Researcher: The target is a putative cysteine synthase from Sinorhizobium fredii.

Its sequence: MLHTTVTQLIGQTPVMSIDVPGRNATLVLKIEKNNPGGSMKDRMARSMVIAALQDGRLPPGGTIVESSSGNTGTGLALAALEFGLRFIAVVDHHAAPDKIRMMRALGAEIRYVEGDFREDEVAVVERQRLAAQLGAQLPGALFMNQSDNPANPEGYTGLVDELVAQLPDGIDAFVGCVGTGGSMTGISQRLKRNNPAVRTIAVEPAGSIVFGKPGHPYYQSGTGTPAGDEVGKVLDYGCIDEGVQVTDTQAFETARYIARRKGLLVGGSTGGAIYKALEFIGAGKLTGTVVTTVADGGEKYLGTIFDEEWMAKRRLLDPAIAAQLDGWLFGKARAA

The starting minibinder: SPEELFQQAYKYLLMGRFEEALKRLEEVVKENPDHPRALYNIALVHFWQGNTEKSIETFERAIEVDPSNVLYWAWLAFLLYRTGRPEEARKVLEEGLQRFPESERLKELLERLKKE

Predicted starting complex, target first:
């Protein structure tokens, strides 16, 4: 199909399989890094802007504002450019420099929160406060408020429709990361509407508070809910069969492993989701077609996850992870 | 029903499935030519698909059906300006401001035109 706008290029992303021959399972990766903004957040960003324009909350030529760690901001910058809007991205010191450069290249205005003192939850709260303040104070402005915006999860229902068409033999499980809860909710609700038996597993960083565990700092970006922040109101716990944690080491070593063994550069949250999907497959807890998303690309993490010195300095390297992954992928299943 | 068709169209809009949304919206208008929300959404979908001339025509129709909605005037002026028709945009804004003299949005758009 010949498209005339960049926002029409969002979605229709390919799938790639990784057979796990000894485990009666296939891990299917939905390649959401192929969206024009580089992440799955393009879907929800378009959805939130369309909803606001459609119902009149956002006037023509208006301003959208969002608290963003990067990918949502890039998606909103793309949407703002296409729909003739201004975009103010409120960011902190944790945002990857290349994600900020991407937003600026798409015409976003960048606003940094003050108080660049710590790497943890304080910056998230201040980002949200400033974004809400700007949305309330600037004429014709609207804070998108992704954590409490029903158009966020609704933006992912098309992803499921694509998966169903791409995998006509069915989907037995979905393993996804949980940040605001938008993608986890939107995907899981739609999958369960199609097949109530599908297993849905939410993956959060160790130190995230989404499933009631004690909070502590973590390096995984774009996922989880840190201590001191509220779990996104869009998250529907009722559509999630199990919540699990993944360490930074597990997530990042898996991303590095997938790059070296499969030639696919994935982001840290994707590494975490793949690690847990393979762990469940290896333990015999999941069989059949197990889907996860490649939410963004590893190209954005070349200075962190894929930098040996950066990893070593933070004590995140663990060669045992690769051996573990080899065992799950290439080891024989136990006798049935 | 037109209500069911409109709700289906809205869900397609959020997915970015504009052709499918447009089909349902056009059926709503076929059964209710004066449906206020359907004309508005058709015009937006045309804009989002890059069919700006059709968008302009549809906003003109929406104003004929309901001249009391300031958003139709704001959108029409905005689209005329973006397509290199600033004199027509100014005329729309001036007429709109006669009807909505306190509209900050129409005032802002008119001021933007003056700077250009």
């Amino acid at each position: 199909m010949l498209h005339t706008t960049v926002t029409q290029l969002i979605g229709q992303t390919p799938v790639m399989s990784i057979d796990v021959p000894g485990r009666n399972a296939t891990l299917v990766l939905k390649i959401e890094k192929n969206n024009p903004g580089g992440s799955m957040k393009d879907r929800m960003a378009r959805s939130m802007v369309i909803a606001a324009l459609q119902d009149g909350r956002l006037p023509p030529g208006g301003t959208i504002v969002e608290s963003s760690s990067g990918n949502t901001g890039t998606g909103l910058a793309l949407a703002a450019l296409e729909f003739g809007l201004r975009f103010i991205a409120v960011v902190d010191h944790h945002a990857a420099p290349d994600k900020i450069r991407m937003m600026r290249a798409l015409g976003a205005e960048i606003r940094y929160v003050e108080g660049d003192f710590r790497e943890d939850e304080v910056a998230v709260v201040e980002r949200q406060r400033l974004a809400a303040q700007l949305g309330a104070q600037l004429p014709g402005a609207l804070f998108m408020n992704q954590s409490d915006n029903p158009a966020n999860p609704e933006g992912y229902t098309g992803l499921v429709d694509e998966l169903v068409a791409q995998l006509p033999d069915g989907i037995d499980a979905f393993v996804g990361c949980v940040g605001t809860g938008g993608s986890m909710t939107g995907i899981s609700q739609r999958l369960k509407r199609n097949n109530p038996a599908v297993r849905t597993i939410a993956v959060e960083p160790a130190g995230s508070i989404v499933f009631g565990k004690p909070g502590h700092p973590y390096y995984q970006s774009g996922t989880g809910t840190p201590a001191g922040d509220e779990v996104g109101k869009v998250l529907d716990y009722g559509c999630i069969d199990e919540g699990v944690q993944v360490t930074d080491t597990q997530a990042f070593e898996t991303a590095r492993y997938i790059a070296r063994r499969k030639g696919l550069l994935v982001g840290g949250s994707t590494g975490g989701a793949i690690y847990k999907a393979l762990e469940f497959i290896g333990a015999g807890k999941l069989t059949g077609t197990v889907v996860t998303t490649v939410a963004d690309g590893g190209e954005k993490y070349l200075g962190t996850i894929f930098d040996e010195e950066w990893m070593a300095k933070r004590r995140l390297l663990d060669p045992a992870i690769a051996a573990q992954l080899d065992g799950w992928l290439f080891g024989k299943a136990r006798a049935a | 029903s037109p209500e069911e068709l409109f709700q289906q169209a809205y869900k397609y809009l959020l997915m970015g499935r504009f052709e499918e949304a447009l089909k349902r919206l056009e059926e709503v208008v076929k059964e209710n030519p004066d449906h206020p929300r359907a004309l508005y959404n058709i015009a937006l979908v045309h804009f989002w698909q890059g069919n700006t001339e059709k968008s302009i025509e549809t906003f003109e129709r929406a104003i004929e059906v309901d001249p009391s909605n300031v958003l139709y005037w704001a959108w029409l002026a905005f689209l005329l300006y973006r397509t290199g028709r600033p004199e027509e945009a100014r005329k729309v804004l001036e007429e709109g401001l006669q009807r909505f003299p306190e509209s900050e949005r129409l005032k802002e758009l008119l001021e933007r035109l003056k700077k250009e």

Modeller: All structures and binding effects discussed here are computed predictions, not experimental measurements.

Researcher: The first variant changes binder glutamine 7 to arginine and arginine 112 to glutamine. Better, worse or a tie?

Modeller: A predicted tie, so the starting design remains the incumbent. Position 7 makes no lasting contact with the target in either form. Binder Arg112 only grazes target Gly61, and glutamine gives up that touch, so little changes at the interface.

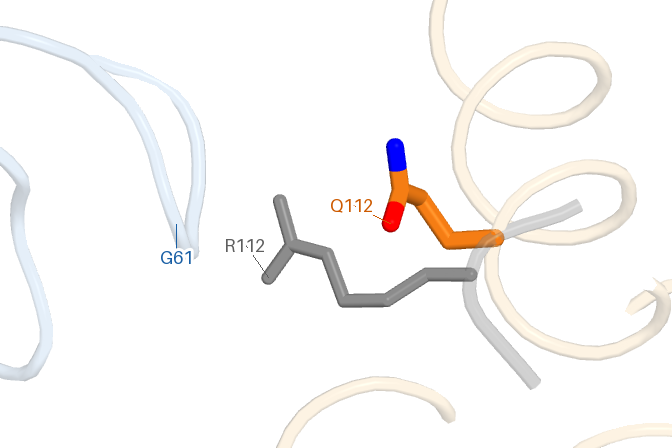
Binder arginine 112 to glutamine beside target Gly61, with the old side chain gray, the new one orange and the target blue. Here and below, any dashes link polar atoms that lie close in one sampled model; the text follows the consensus of the predictions, so the two can differ.

Researcher: Would glutamine 7 to arginine with leucine 71 to isoleucine compromise the binder's hold?

Modeller: Unlikely; the predicted hold is about the same, and neither substitution is kept. Leu71, in the binder's fifth helix, brushes target Gly56 and Pro60, whereas isoleucine rests against Pro59 in the same loop. This looks like an even trade of nonpolar contacts. Arg7 stays clear of the target.

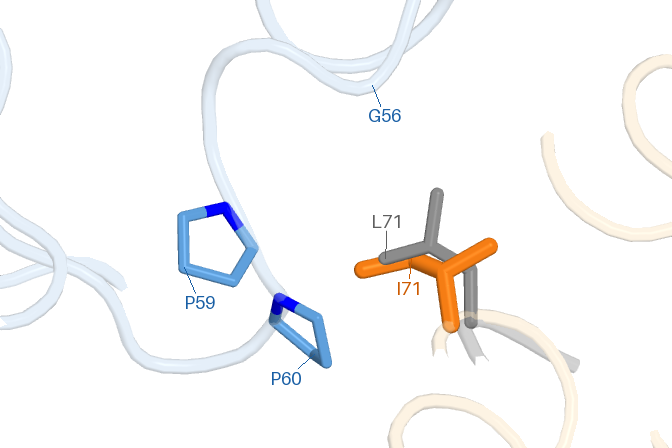
Binder leucine 71 to isoleucine, with target Gly56, Pro59 and Pro60.

Researcher: Is glutamine 7 to arginine an upgrade when joined by arginine 61 to glutamate and arginine 90 to glutamate?

Modeller: No, it is modelled as a sideways move, and the incumbent stays. None of these positions engages the target before or after. Elsewhere, binder Leu14, Phe18 and Glu108 gain contact with target Ile50, Gln8 and Pro139, respectively, while binder Asn41 loses its hydrogen bond to target Gln54. Those shifts may cancel.

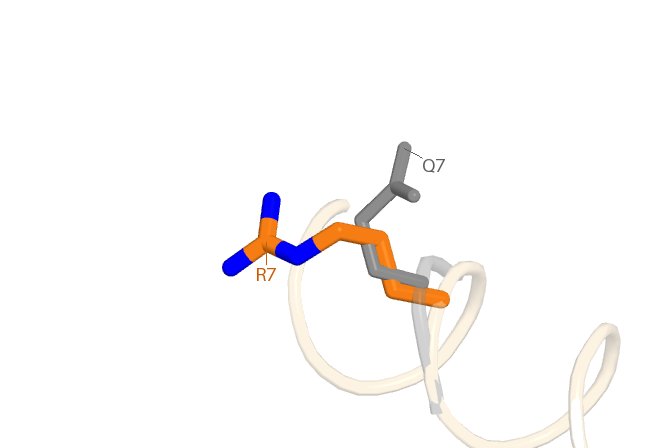
Binder glutamine 7 to arginine, with no target residue near enough to draw.

Researcher: Would the binder do better or worse with just glutamine 7 to lysine?

Modeller: Slightly better, by prediction, and this becomes the incumbent. Neither side chain at this first-helix position has a stable partner on the target, so the contacts do not explain the gain.

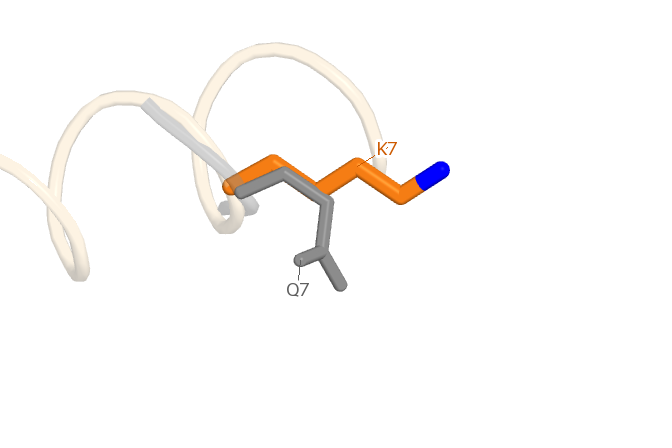
Binder glutamine 7 to lysine, with no target residue in drawing range.

Researcher: What happens when the binder carries lysine 7 to arginine and leucine 44 to phenylalanine?

Modeller: Binding is expected to deteriorate, so both are dropped. Leu44, in the binder's third helix, lightly touches target Leu53 and Gln54, and phenylalanine presses more fully against both. More contact need not mean a better fit: the rigid ring may crowd this target helix. Position 7 still makes no contact, but its share of the loss cannot be separated.

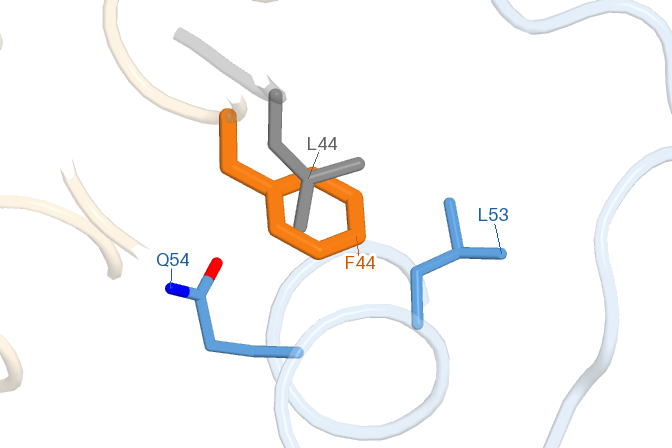
Binder leucine 44 to phenylalanine, with target Leu53 and Gln54.

Researcher: In what direction, if any, would lysine 7 to leucine move binding?

Modeller: Slightly downward in the prediction, so binder Lys7 stays. Again, neither residue holds on to the target. A charged side chain may suit this spot better than a greasy one, though the contacts offer no explanation.

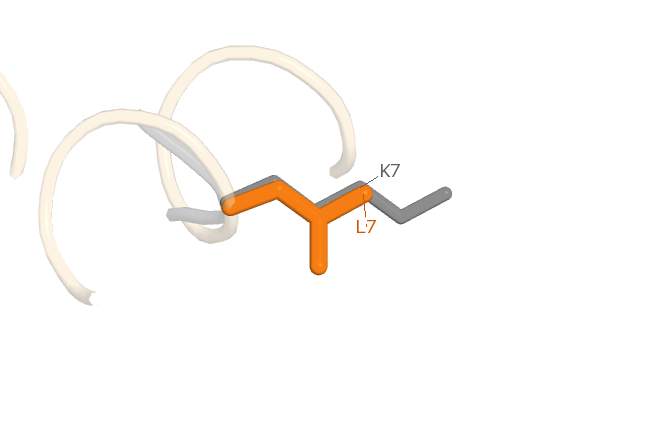
Binder lysine 7 to leucine, with no target residue close enough to show.

Researcher: How would you tag lysine 7 to arginine plus asparagine 41 to glutamine: better, worse or tie?

Modeller: Worse, as computed, and the incumbent stands. Asn41, in the binder's third helix, lies against target Gln54 and hydrogen-bonds to it. Glutamine keeps the contact but loses the bond, plausibly because its extra methylene carries the amide out of position. That is an inference, since binder Arg7 comes along too, although it remains off the interface.

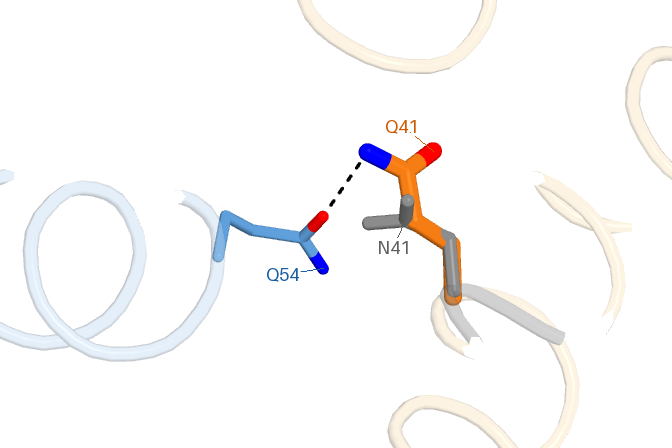
Binder asparagine 41 to glutamine, with target Gln54.

Researcher: Would lysine 7 to arginine with leucine 71 to arginine compromise the hold?

Modeller: Unlikely; the hold is predicted to tighten slightly, and both substitutions enter the incumbent. In the previous incumbent, binder Leu71 sits against target Gly56 and Pro59. Arginine keeps the Gly56 contact and adds a hydrogen bond to the backbone of target Asp55. Its long side chain can donate to a carbonyl oxygen, which neither leucine's nor isoleucine's can. That may account for the gain, though it is not isolated from the change at position 7, which still has no target partner.

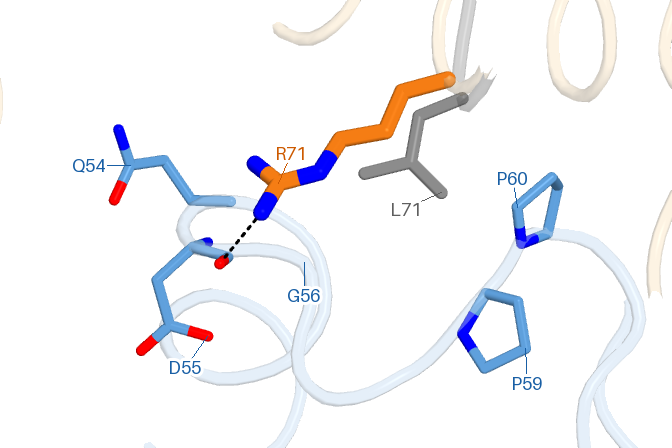
Binder leucine 71 to arginine, with target Gln54, Asp55, Gly56, Pro59 and Pro60.

Researcher: Is leucine 13 to phenylalanine, together with arginine 71 to leucine, an upgrade over that incumbent?

Modeller: No, it is a large predicted downgrade, and both are discarded. Binder Leu71 loses the bond to target Asp55 and only skims the adjoining loop. In the binder's first helix, Leu13 lightly touches target Ile50 and Gln54, while phenylalanine leans on Gln54 alone. Since Arg71 arrived with only a slight gain, I suspect the ring contributes by crowding Gln54, as binder Phe44 may. Neither substitution is tested alone.

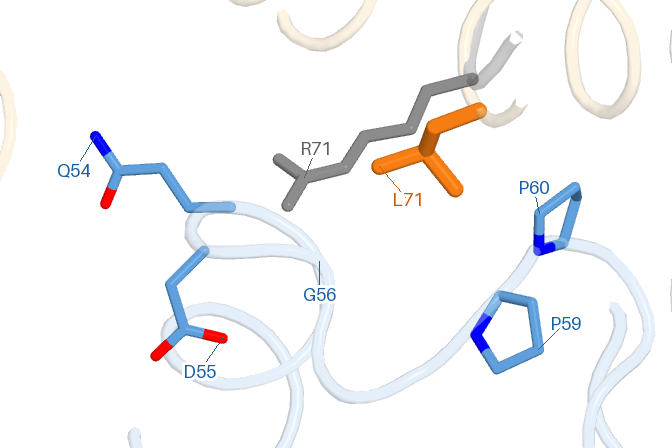
Binder arginine 71 to leucine, with target Gln54, Asp55, Gly56, Pro59 and Pro60.

Researcher: Would binding be better or worse after methionine 15 to arginine, tryptophan 48 to phenylalanine and glutamine 49 to glutamate?

Modeller: Better, according to the prediction, and all three are carried forward. Like methionine, Arg15 in the binder's first helix touches target Gly158 and bonds through its own backbone to target Arg46. It also hydrogen-bonds to target Thr157 and forms a salt bridge with target Asp161, which binder Arg17 gives up. Arginine seems suited to this polar, acidic patch, despite the like charge of target Arg190 nearby.

In the third helix, binder Phe48 keeps tryptophan's hydrophobic contacts with target Ile50 and Phe83 and adds Leu53. Binder Glu49 loses the backbone hydrogen bond to target Thr4 and only brushes Thr4, Thr5 and Gln8. Binder Leu14 also gains contact with target Ile50. No single substitution can take the credit.

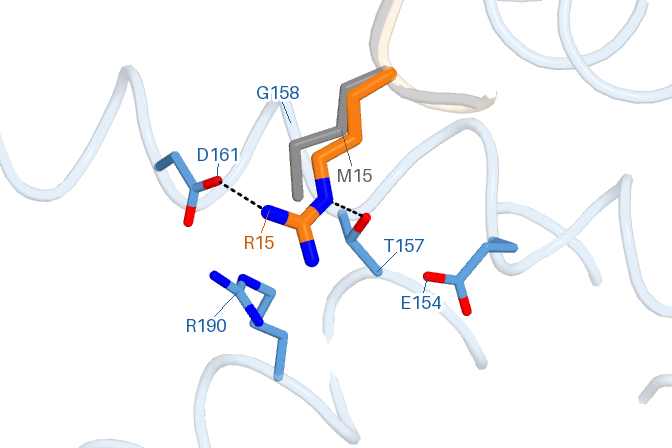
Binder methionine 15 to arginine, with target Glu154, Thr157, Gly158, Asp161 and Arg190.

Researcher: What happens with leucine 5 to arginine, histidine 46 to tyrosine and phenylalanine 78 to tryptophan?

Modeller: Predicted binding stays level, so none is adopted. Positions 5 and 46 remain out of contact. In the binder's fifth helix, either ring at 78 covers target Pro60, Gly61 and Gly84. Binder Arg17 regains its bridge to target Asp161, but binder Lys11 comes near the like-charged target Arg193. Binder Ala74 also leaves target Pro60, and binder Arg105 loses its bond to the target's Gly61 backbone.

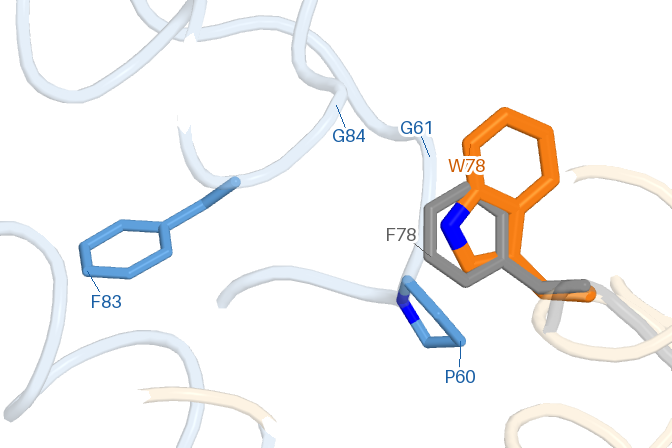
Binder phenylalanine 78 to tryptophan, with target Pro60, Gly61, Phe83 and Gly84.

Researcher: Which way, if any, would phenylalanine 78 to tryptophan move binding by itself?

Modeller: It is expected to stay put, and binder Phe78 is retained. The larger ring meets the same target residues. Binder Arg82 gains a hydrogen bond to the backbone of target Phe83, while binder Arg105 loses its bonds to the backbones of target Pro60 and Gly61. Phenylalanine apparently already supplies the flat face these loops can use.

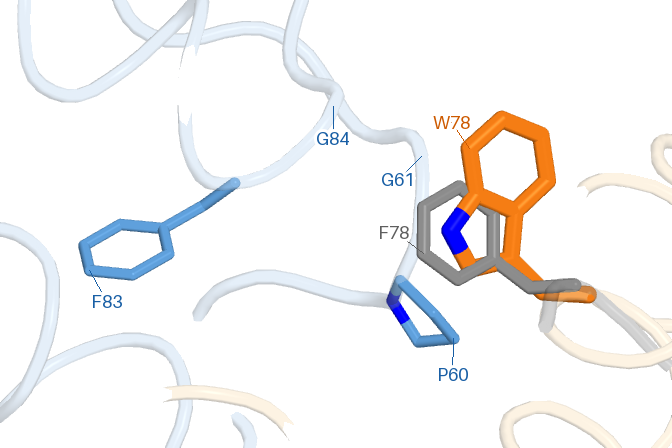
Binder phenylalanine 78 to tryptophan, shown among target Pro60, Gly61, Phe83 and Gly84.

Researcher: Take arginine 15 to glutamine, phenylalanine 47 to tryptophan and arginine 105 to alanine. Better, worse or tie?

Modeller: A computed tie, leaving the incumbent in place. Binder Gln15 keeps the contacts with target Arg46, Thr157 and Gly158, shedding both the Asp161 salt bridge and the possible repulsion from Arg190. Either ring at binder position 47 meets target Phe83. In the seventh helix, alanine abandons arginine's contacts with target Pro59, Pro60 and Gly61. Other residues may compensate: binder Arg17 bridges to target Asp161, and binder Glu108 and Arg112 settle against target Pro139 and Gly61, respectively.

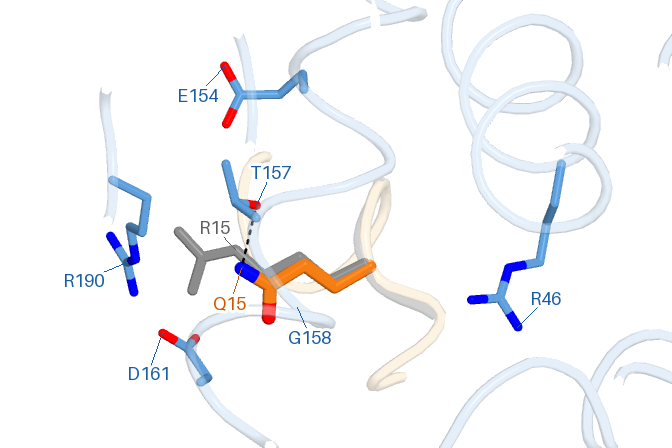
Binder arginine 15 to glutamine, with target Arg46, Glu154, Thr157, Gly158, Asp161 and Arg190.

Researcher: Would lysine 11 to arginine and arginine 37 to glutamate loosen the hold?

Modeller: Unlikely; the modelled hold is about the same, and neither is kept. Lys11, in the binder's first helix, forms a salt bridge with target Glu154, whereas arginine only rests against it. Binder Arg15 takes over that bridge and lies against target Thr157, and binder Arg17 pairs with target Asp161, which may offset the loss. Position 37 has no regular contact either way.

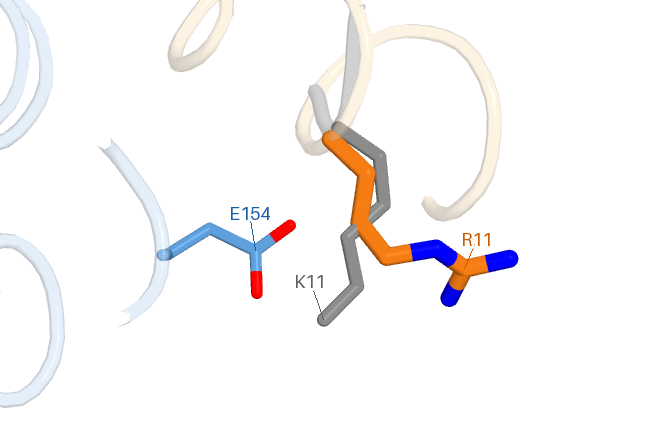
Binder lysine 11 to arginine, with target Glu154.

Researcher: Which design comes out best overall?

Modeller: The incumbent, predicted to bind far better than the start, with a confidently modelled interface. It carries glutamine 7 to arginine, methionine 15 to arginine, tryptophan 48 to phenylalanine, glutamine 49 to glutamate and leucine 71 to arginine.

Its sequence: SPEELFRQAYKYLLRGRFEEALKRLEEVVKENPDHPRALYNIALVHFFEGNTEKSIETFERAIEVDPSNVRYWAWLAFLLYRTGRPEEARKVLEEGLQRFPESERLKELLERLKKE

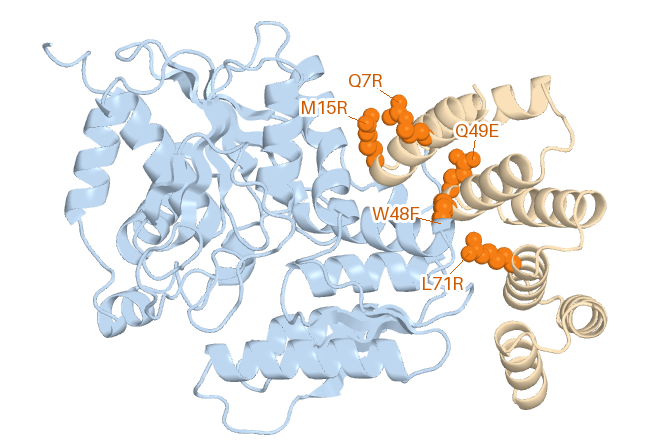
The whole final complex, with the target pale blue, the binder pale orange and side chains that differ from the start as orange spheres.

Researcher: What does this target want from a binder?

Modeller: The predictions favor a hydrophobic center, with binder Leu14, Phe18, Phe47, Phe48 and Trp75 covering target Ile50, Leu53 and Phe83. Around target Gln54, they favor the short amide of binder Asn41 and leucines at 13 and 44, alongside Tyr10 and Tyr40.

Along the target's stretch from Asp55 to Gly61, they favor an aromatic face at binder position 78 and hydrogen-bond donors that reach the backbone, such as binder Arg71. Binder Arg105 also bonds there but appears replaceable. Opposite target Glu154 and Asp161, they favor positive charge, which binder positions 11, 15 and 17 seem able to share, with a polar side chain at 15 for target Thr157.

They argue against aromatic bulk at binder positions 13 and 44 and a longer amide at 41, although each warning comes from paired substitutions. Leucine at 7 is mildly disfavored relative to lysine, and larger rings at 47 or 78 show no predicted benefit in the variants tried.